Scientist: A lone tryptophan stands out on the helical binding site of our target, a GreA/GreB family transcription elongation factor from Propionibacteriales. Facing it is a 66-residue minibinder.

The target sequence is: MSLLDHQIHQLSESARKRLQNEAAELTRRRAELLAEQGSEKGGDLVDQAWFATQQMEIENIDRRLARIEELLSATTVVSDAPEDTVAVGSVVTLRFNDGSTETYQVGLIEEQDGDVVALTPTSPLGRTLLGHQVGDKVTYDAPAGKMTVEIVEVRAA

The starting binder is: SGPQRDADIARFDAVLPQALALLAYMQRTYVEPEEGPPSSDFQRDVAELPGLLRELMALRARIRAQ

Modelled complex:
């Protein structure tokens, strides 16, 4: 395992549970599709389209299951951090110099629960945030120069 | 009945090309997917195709029975 793969393949316990639940649901759905299996033999265009649509859904399920298997086998579960401490899986709200706030979920895209923007822990901002607590001001390297943000809220995933 | 059968045929004829065009689009997109997450329009279209096909099957059955 490369050092880069180790750093970018961490998942929280909650994200792993969500992936496991998704795999179980997909497996059940796949079985339902096979039980409903149509036949392209002797069918008209509607029958053929139905069969093709079912096959596409099964193929999509299999791709997603393979991806979930890859994630579950290749990632490590990070230890729980103290409450209010930024860790992989944390949802953090940051206040920028202009007073505006933005909310991010720290981690891989699979850490996202909903529409909260993912912030990878290997990014300059992500690396800087890890281990810090609510109330901390942190400085990181942005493309336009150093920036300072304040951590105003941290929630678990 | 004649008017209901005519309405069923008209609906079938309107929906069939839509379903086939969507399937063809999905088959092209599936084979060579674009980078990034699927658009919300694509996700909506994918979710509707099985319903369109079920409607066509129901219309076909009613038309055959009349």
């Amino acid at each position: 395992m490369s050092l880069l793969d180790h750093q970018i393949h961490q998942l929280s316990e909650s994200a792993r549970k969500r992936l496991q639940n998704e795999a179980a649901e997909l497996t059940r759905r796949r079985a339902e599709l096979l039980a409903e299996q149509g036949s392209e033999k002797g069918g008209d265009l509607v029958d053929q389209a139905w069969f093709a649509t079912q096959q596409m859904e099964i193929e999509n399920i299999d791709r997603r299951l393979a991806r979930i298997e890859e994630l579950l086998s290749a990632t490590t579960v990070v230890s729980d951090a103290p409450e209010d401490t930024v860790a992989v899986g944390s949802v953090v709200t940051l206040r920028f110099n202009d007073g505006s706030t933005e909310t991010y979920q720290v981690g891989l895209i699979e850490e996202q629960d909903g529409d909260v923007v993912a912030l990878t822990p290997t990014s300059p901002l992500g690396r800087t945030l890890l281990g810090h607590q609510v109330g901390d001001k942190v400085t990181y390297d942005a493309p336009a120069g150093k920036m300072t943000v304040e951590i105003v809220e941290v929630r678990a995933a | 009945s004649g008017p209901q059968r005519d309405a069923d045929i008209a609906r079938f004829d309107a929906v069939l090309p839509q379903a086939l065009a969507l399937l063809a689009y999905m088959q092209r997109t599936y084979v060579e997917p674009e980078e990034g997450p699927p658009s919300s329009d694509f996700q909506r279209d994918v979710a509707e195709l099985p319903g369109l096909l079920r409607e066509l099957m129901a219309l076909r059955a009613r038309i055959r029975a009349q």

How do they meet?

Colleague: All structures here are predictions, and every binding outcome is computed from their interfaces, not measured. That tryptophan, the target's W50, lies against P50, L53, R54 and M57 of the binder's second helix. Further along that helix, R60 and R64 form salt bridges with target aspartates. The binder's first helix covers target V46, A49, A52, M56 and N60.

Scientist: Let's compare each mutant with the best design so far, the parent. Binder S39, in the second helix, has no steady contact with the target. What does S39->F do?

Colleague: The mutant is predicted to bind more tightly and becomes the parent. F39 settles against target L26, N60, I61 and R64, probably covering surface that serine cannot reach. Binder F42 also gains target M56 and E57, and binder Y30 makes a backbone hydrogen bond to target R63.

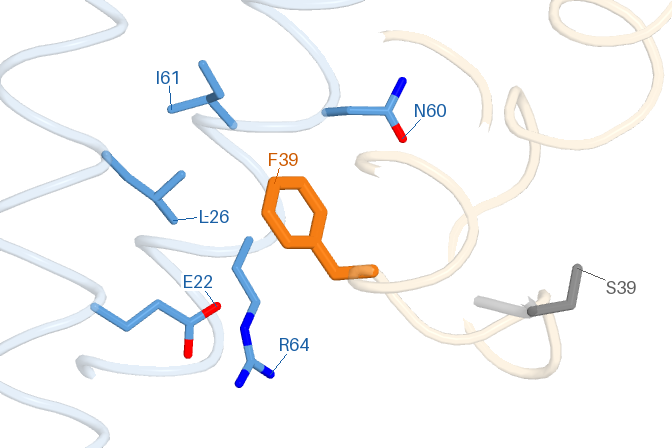
S39->F, with the old side chain gray, the new one orange, and target E22, L26, N60, I61 and R64 blue. Here and below, any dashes link polar atoms that lie close in one sampled model; the text counts only contacts that most of the models share.

Scientist: What about F39->D, trading that ring and its contacts for a short acid?

Colleague: Predicted binding is weaker, so F39 stays. D39 finds no steady partner, and the gains at binder Y30 and F42 disappear, although binder L20 and Q27 pick up target L45 and M56. A carboxylate seems ill suited to this partly nonpolar patch.

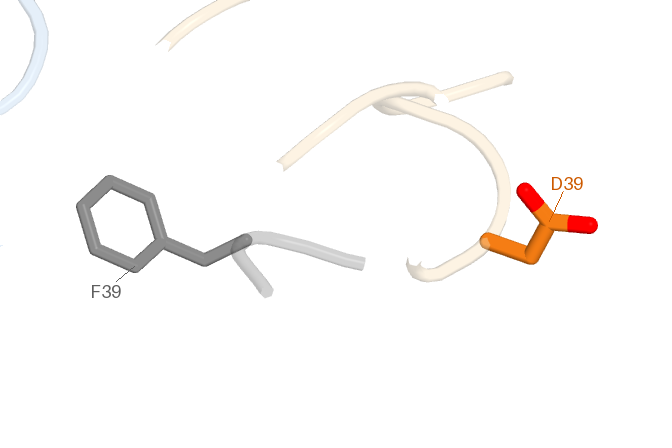
F39->D, with no target residue near enough to draw.

Scientist: Binder F42, a turn along, rests on target M56, E57 and N60. How does F42->W fare?

Colleague: It is predicted to bind far more weakly. W42 only grazes target N60, binder F39 loses target L26 and I61, and binder Y30 loses its bond to target R63. The larger ring probably cannot fit without displacing its neighbors.

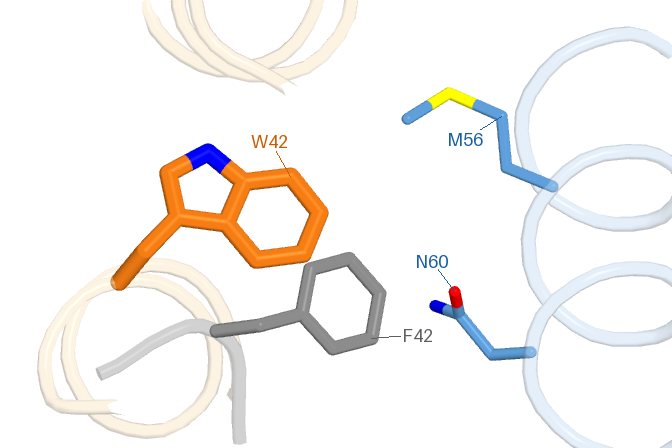
F42->W beside target M56 and N60.

Scientist: And F39->G, removing the side chain that meets target L26, N60, I61 and R64?

Colleague: Far weaker binding is predicted. Glycine makes no lasting contact, and binder F42 comes away from its target partners too. The two rings appear to seat together, and glycine may also loosen the helix.

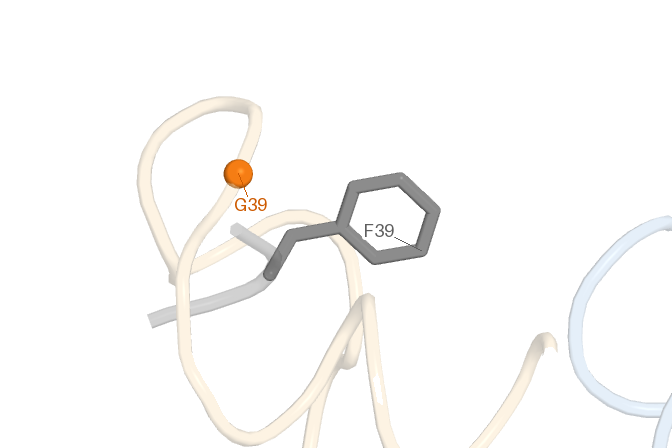
G39 after F39->G, with no target residue within drawing range.

Scientist: The binder's own V46, in the second helix, just brushes target M56 and E57. What happens with V46->L?

Colleague: This one is predicted to bind more tightly and is carried forward. L46 lies against target E57, so its extra length plausibly closes a gap. Even a glutamate offers nonpolar carbons along its stem.

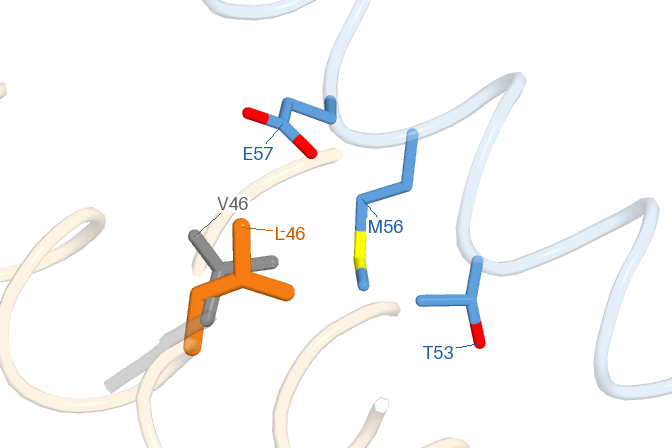
V46->L with target T53, M56 and E57.

Scientist: G36, in the binder's loop, has no regular target partner. What does G36->E change?

Colleague: Predicted binding is about the same, and the parent keeps glycine. E36 forms a salt bridge with target R63, but an exposed ion pair may only just repay the cost of shedding water and ordering a loop.

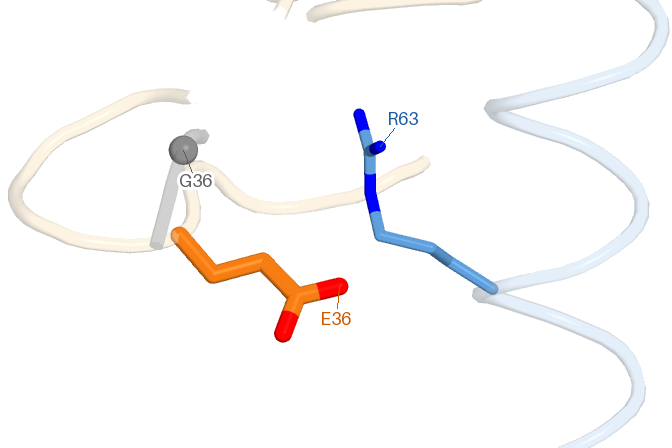
G36->E and target R63.

Scientist: Binder P50 lightly touches target W50 from within the second helix. How about P50->A?

Colleague: The prediction is tighter binding, making this the new parent. A50 touches the tryptophan just as lightly, so contacts don't explain the gain. Proline lacks the backbone NH that a helix uses for hydrogen bonding, and replacing it may steady the helix.

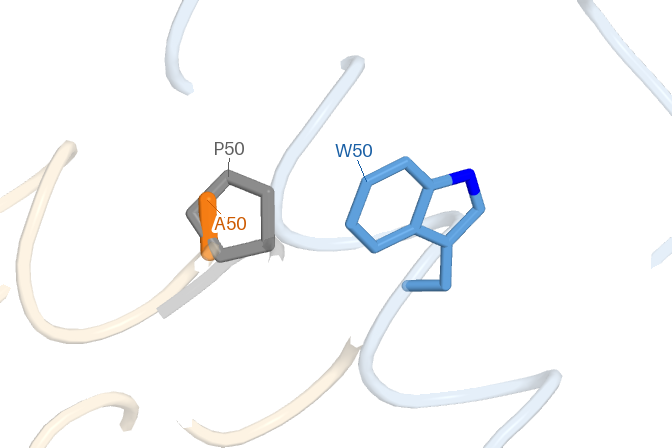
P50->A next to target W50.

Scientist: Binder L46 lies against target E57. What comes of putting a positive charge there, with L46->K?

Colleague: The mutant is predicted to bind far more weakly. K46 does form a salt bridge with target E57, touches target T53 and hydrogen bonds to target Q54. But it also approaches the target's positive R29, while binder F39 loses target I61 and R64. Repulsion and a poorer seat for the ring may outweigh the new bonds.

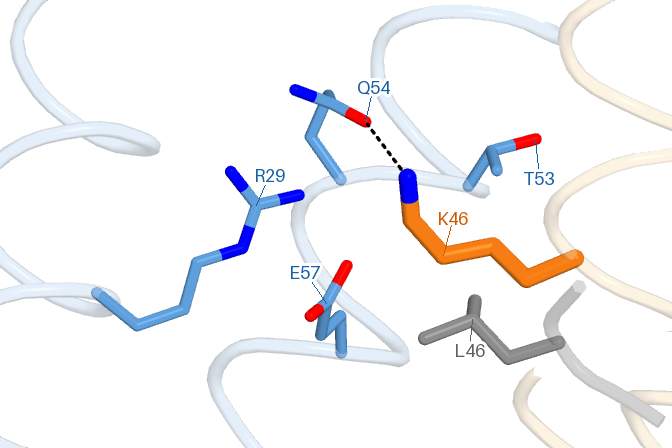
L46->K among target R29, T53, Q54 and E57.

Scientist: The parent's F39 still spans target L26, N60, I61 and R64. What does the substitution F39->L give?

Colleague: Weaker predicted binding. L39 merely skims target N60, and binder Y30 loses a backbone hydrogen bond to that residue. Taken with serine, aspartate and glycine, this suggests the patch needs the breadth of a ring as well as nonpolar character.

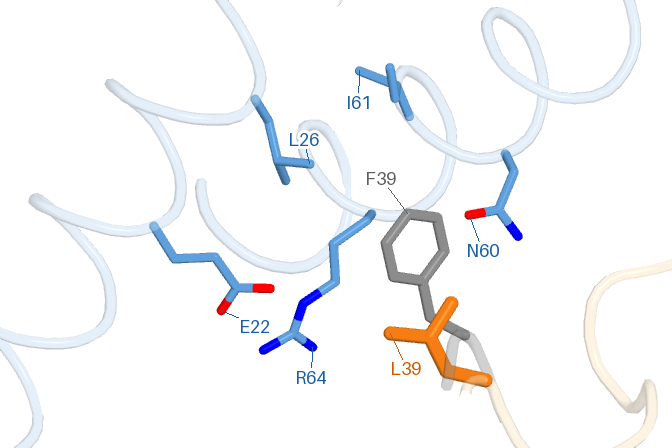
F39->L with target E22, L26, N60, I61 and R64.

Scientist: In the binder's first helix, Y30 makes backbone hydrogen bonds to target N60 and R63. And Y30->W?

Colleague: Binding is expected to be much weaker. W30 leans on the same residues without those bonds, binder V31 loses target M56, and binder F39 loses target I61. The bulkier ring probably pushes this end of the helix out of position.

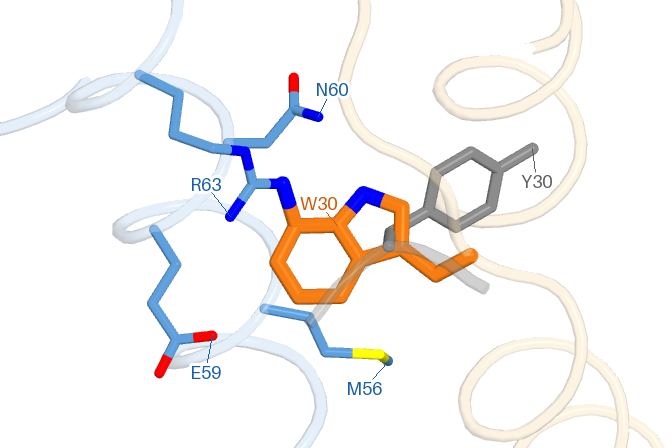
Y30->W near target M56, E59, N60 and R63.

Scientist: Binder A50 hardly reaches target W50. What happens with A50->I?

Colleague: Predicted binding is essentially unchanged, so alanine stays. I50 makes fuller contact with the tryptophan, and binder V31 and P33 gain backbone hydrogen bonds to target R63. Why these bring no benefit is unclear, though isoleucine suits helices less well than alanine.

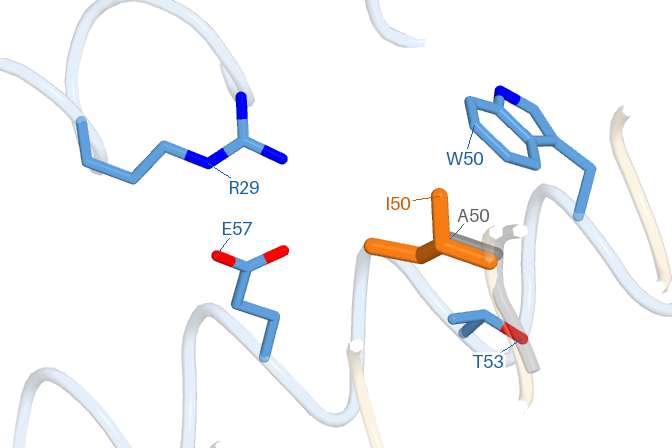
A50->I with target R29, W50, T53 and E57.

Scientist: Binder G36 still lacks a steady contact. How does G36->E behave now that the parent carries A50?

Colleague: Again it is predicted to bind about as tightly as the parent, and isn't kept. The salt bridge to target R63 returns, while binder F39 loses target I61. That ion pair seems to add little in either background.

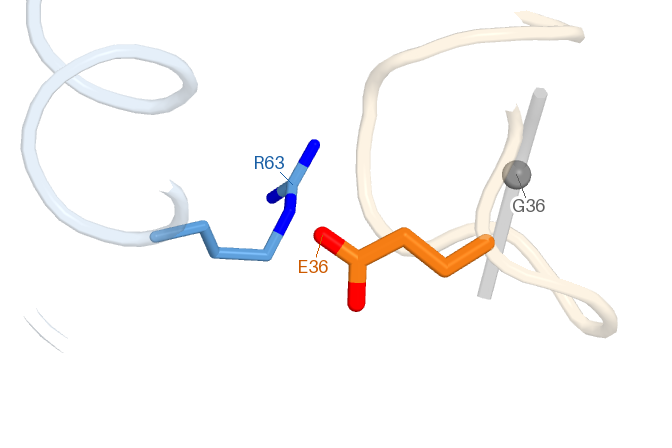
G36->E in the A50 parent, with target R63.

Scientist: F12, in the binder's first helix, sits against the target's V46. What about F12->Y?

Colleague: There is no real change in predicted binding, and F12 remains. Y12 keeps the same contact, which suggests that the ring does the work and the hydroxyl is simply tolerated.

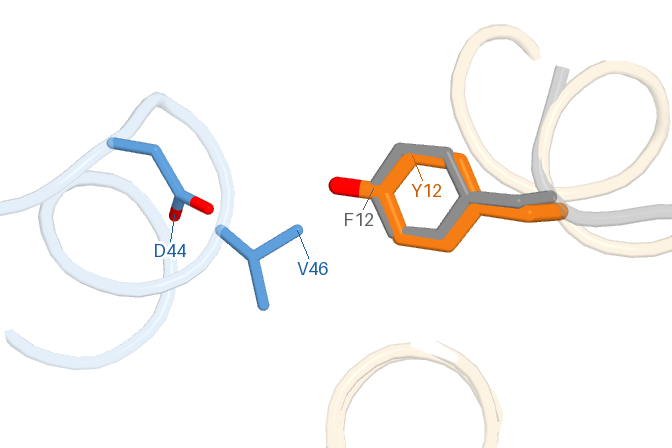
F12->Y beside target D44 and V46.

Scientist: Back at binder A50, with its glancing touch on target W50, what does A50->R do?

Colleague: It comes out level with the parent in predicted binding, so alanine is retained. R50 lies along target W50 and T53, hydrogen bonds to the latter's side chain and backbone, and forms a salt bridge with target E57. Binder V31 and P33 again bond to target R63, and binder L46 reaches target T53. The like charge of nearby target R29, and the cost of ordering a long side chain, may cancel these gains.

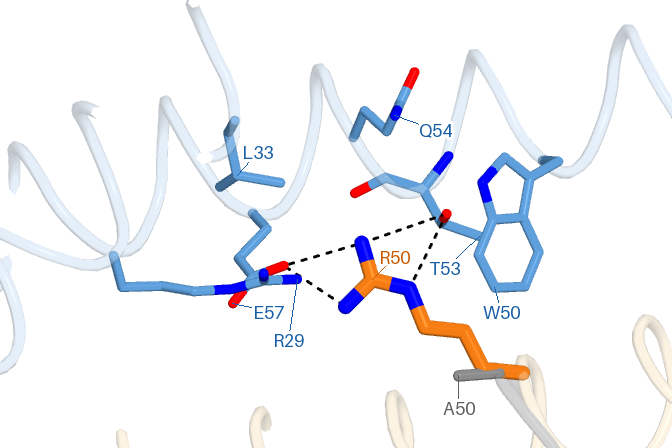
A50->R among target R29, L33, W50, T53, Q54 and E57.

Scientist: M57, in the binder's second helix, also rests on target W50. How does M57->F compare?

Colleague: The two are predicted to bind about equally, and methionine stays. F57 touches both V46 and W50 on the target, and the bonds from binder V31 and P33 to target R63 appear, but binder R54 loses the tryptophan. It looks like an even trade.

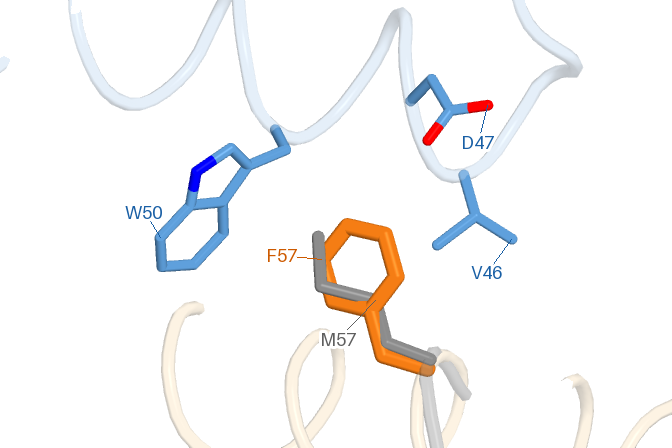
M57->F with target V46, D47 and W50.

Scientist: Binder R60, on the same helix, lies against target D44 and forms salt bridges with it and target D47. What does R60->Y do?

Colleague: It is predicted to bind far more weakly, so arginine stays. The mutant cannot be placed reliably on the target, leaving no new contacts to describe. A neutral tyrosine presumably cannot replace a positive charge shared by two aspartates.

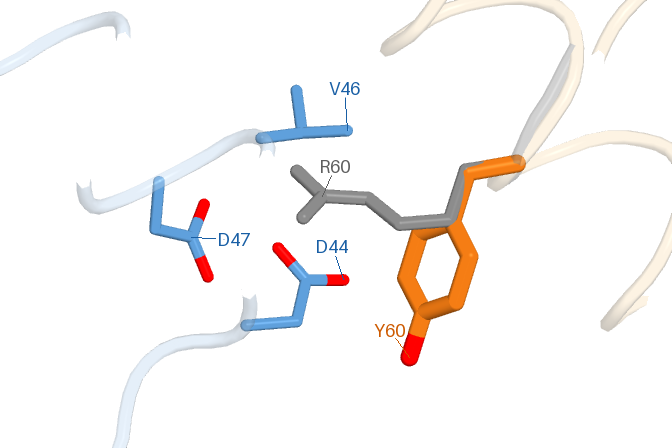
R60->Y laid onto the parent's pose, with target D44, V46 and D47.

Scientist: Which design ranks best overall?

Colleague: The one combining S39->F, V46->L and P50->A. It is predicted to bind far more tightly than the start, and its interface is modelled with confidence.

Its sequence is: SGPQRDADIARFDAVLPQALALLAYMQRTYVEPEEGPPFSDFQRDLAELAGLLRELMALRARIRAQ

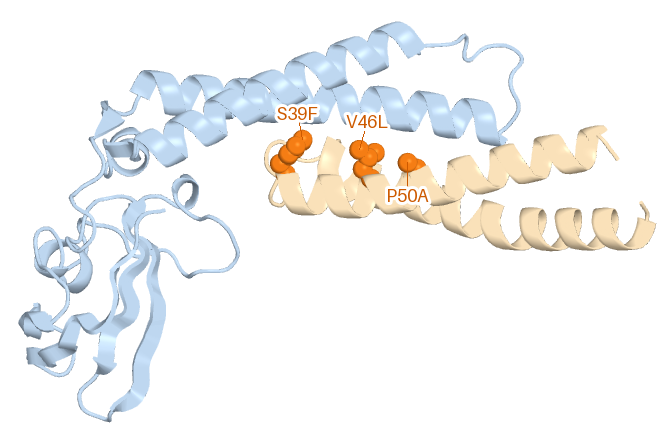
The final complex, with the target pale blue, the binder pale orange and the side chains that differ from the start as orange spheres.

Scientist: So what does this target want from a binder?

Colleague: The predictions favor a long, mostly nonpolar face held at both ends. At one end, binder F39 covers target L26, N60, I61 and R64, binder F42 covers target M56, E57 and N60, and binder Y30 supplies backbone hydrogen bonds. At the other, binder R60 pairs with target D44 and D47, joined at D44 by binder R64.

Between them, the predictions favor leucine at binder position 46 and a residue other than proline at 50, where alanine suffices. Binder L53, R54 and M57 surround target W50, while binder L23, M26, V31, L49 and L56 extend the face, though of all these only M57 is varied. It can be phenylalanine, just as binder F12 can be tyrosine.

They disfavor tryptophan at binder positions 30 and 42, smaller side chains at 39, lysine at 46 and tyrosine at 60. Extra salt bridges from positions 36 and 50 bring no predicted gain, so an added contact alone is no reason to keep a substitution.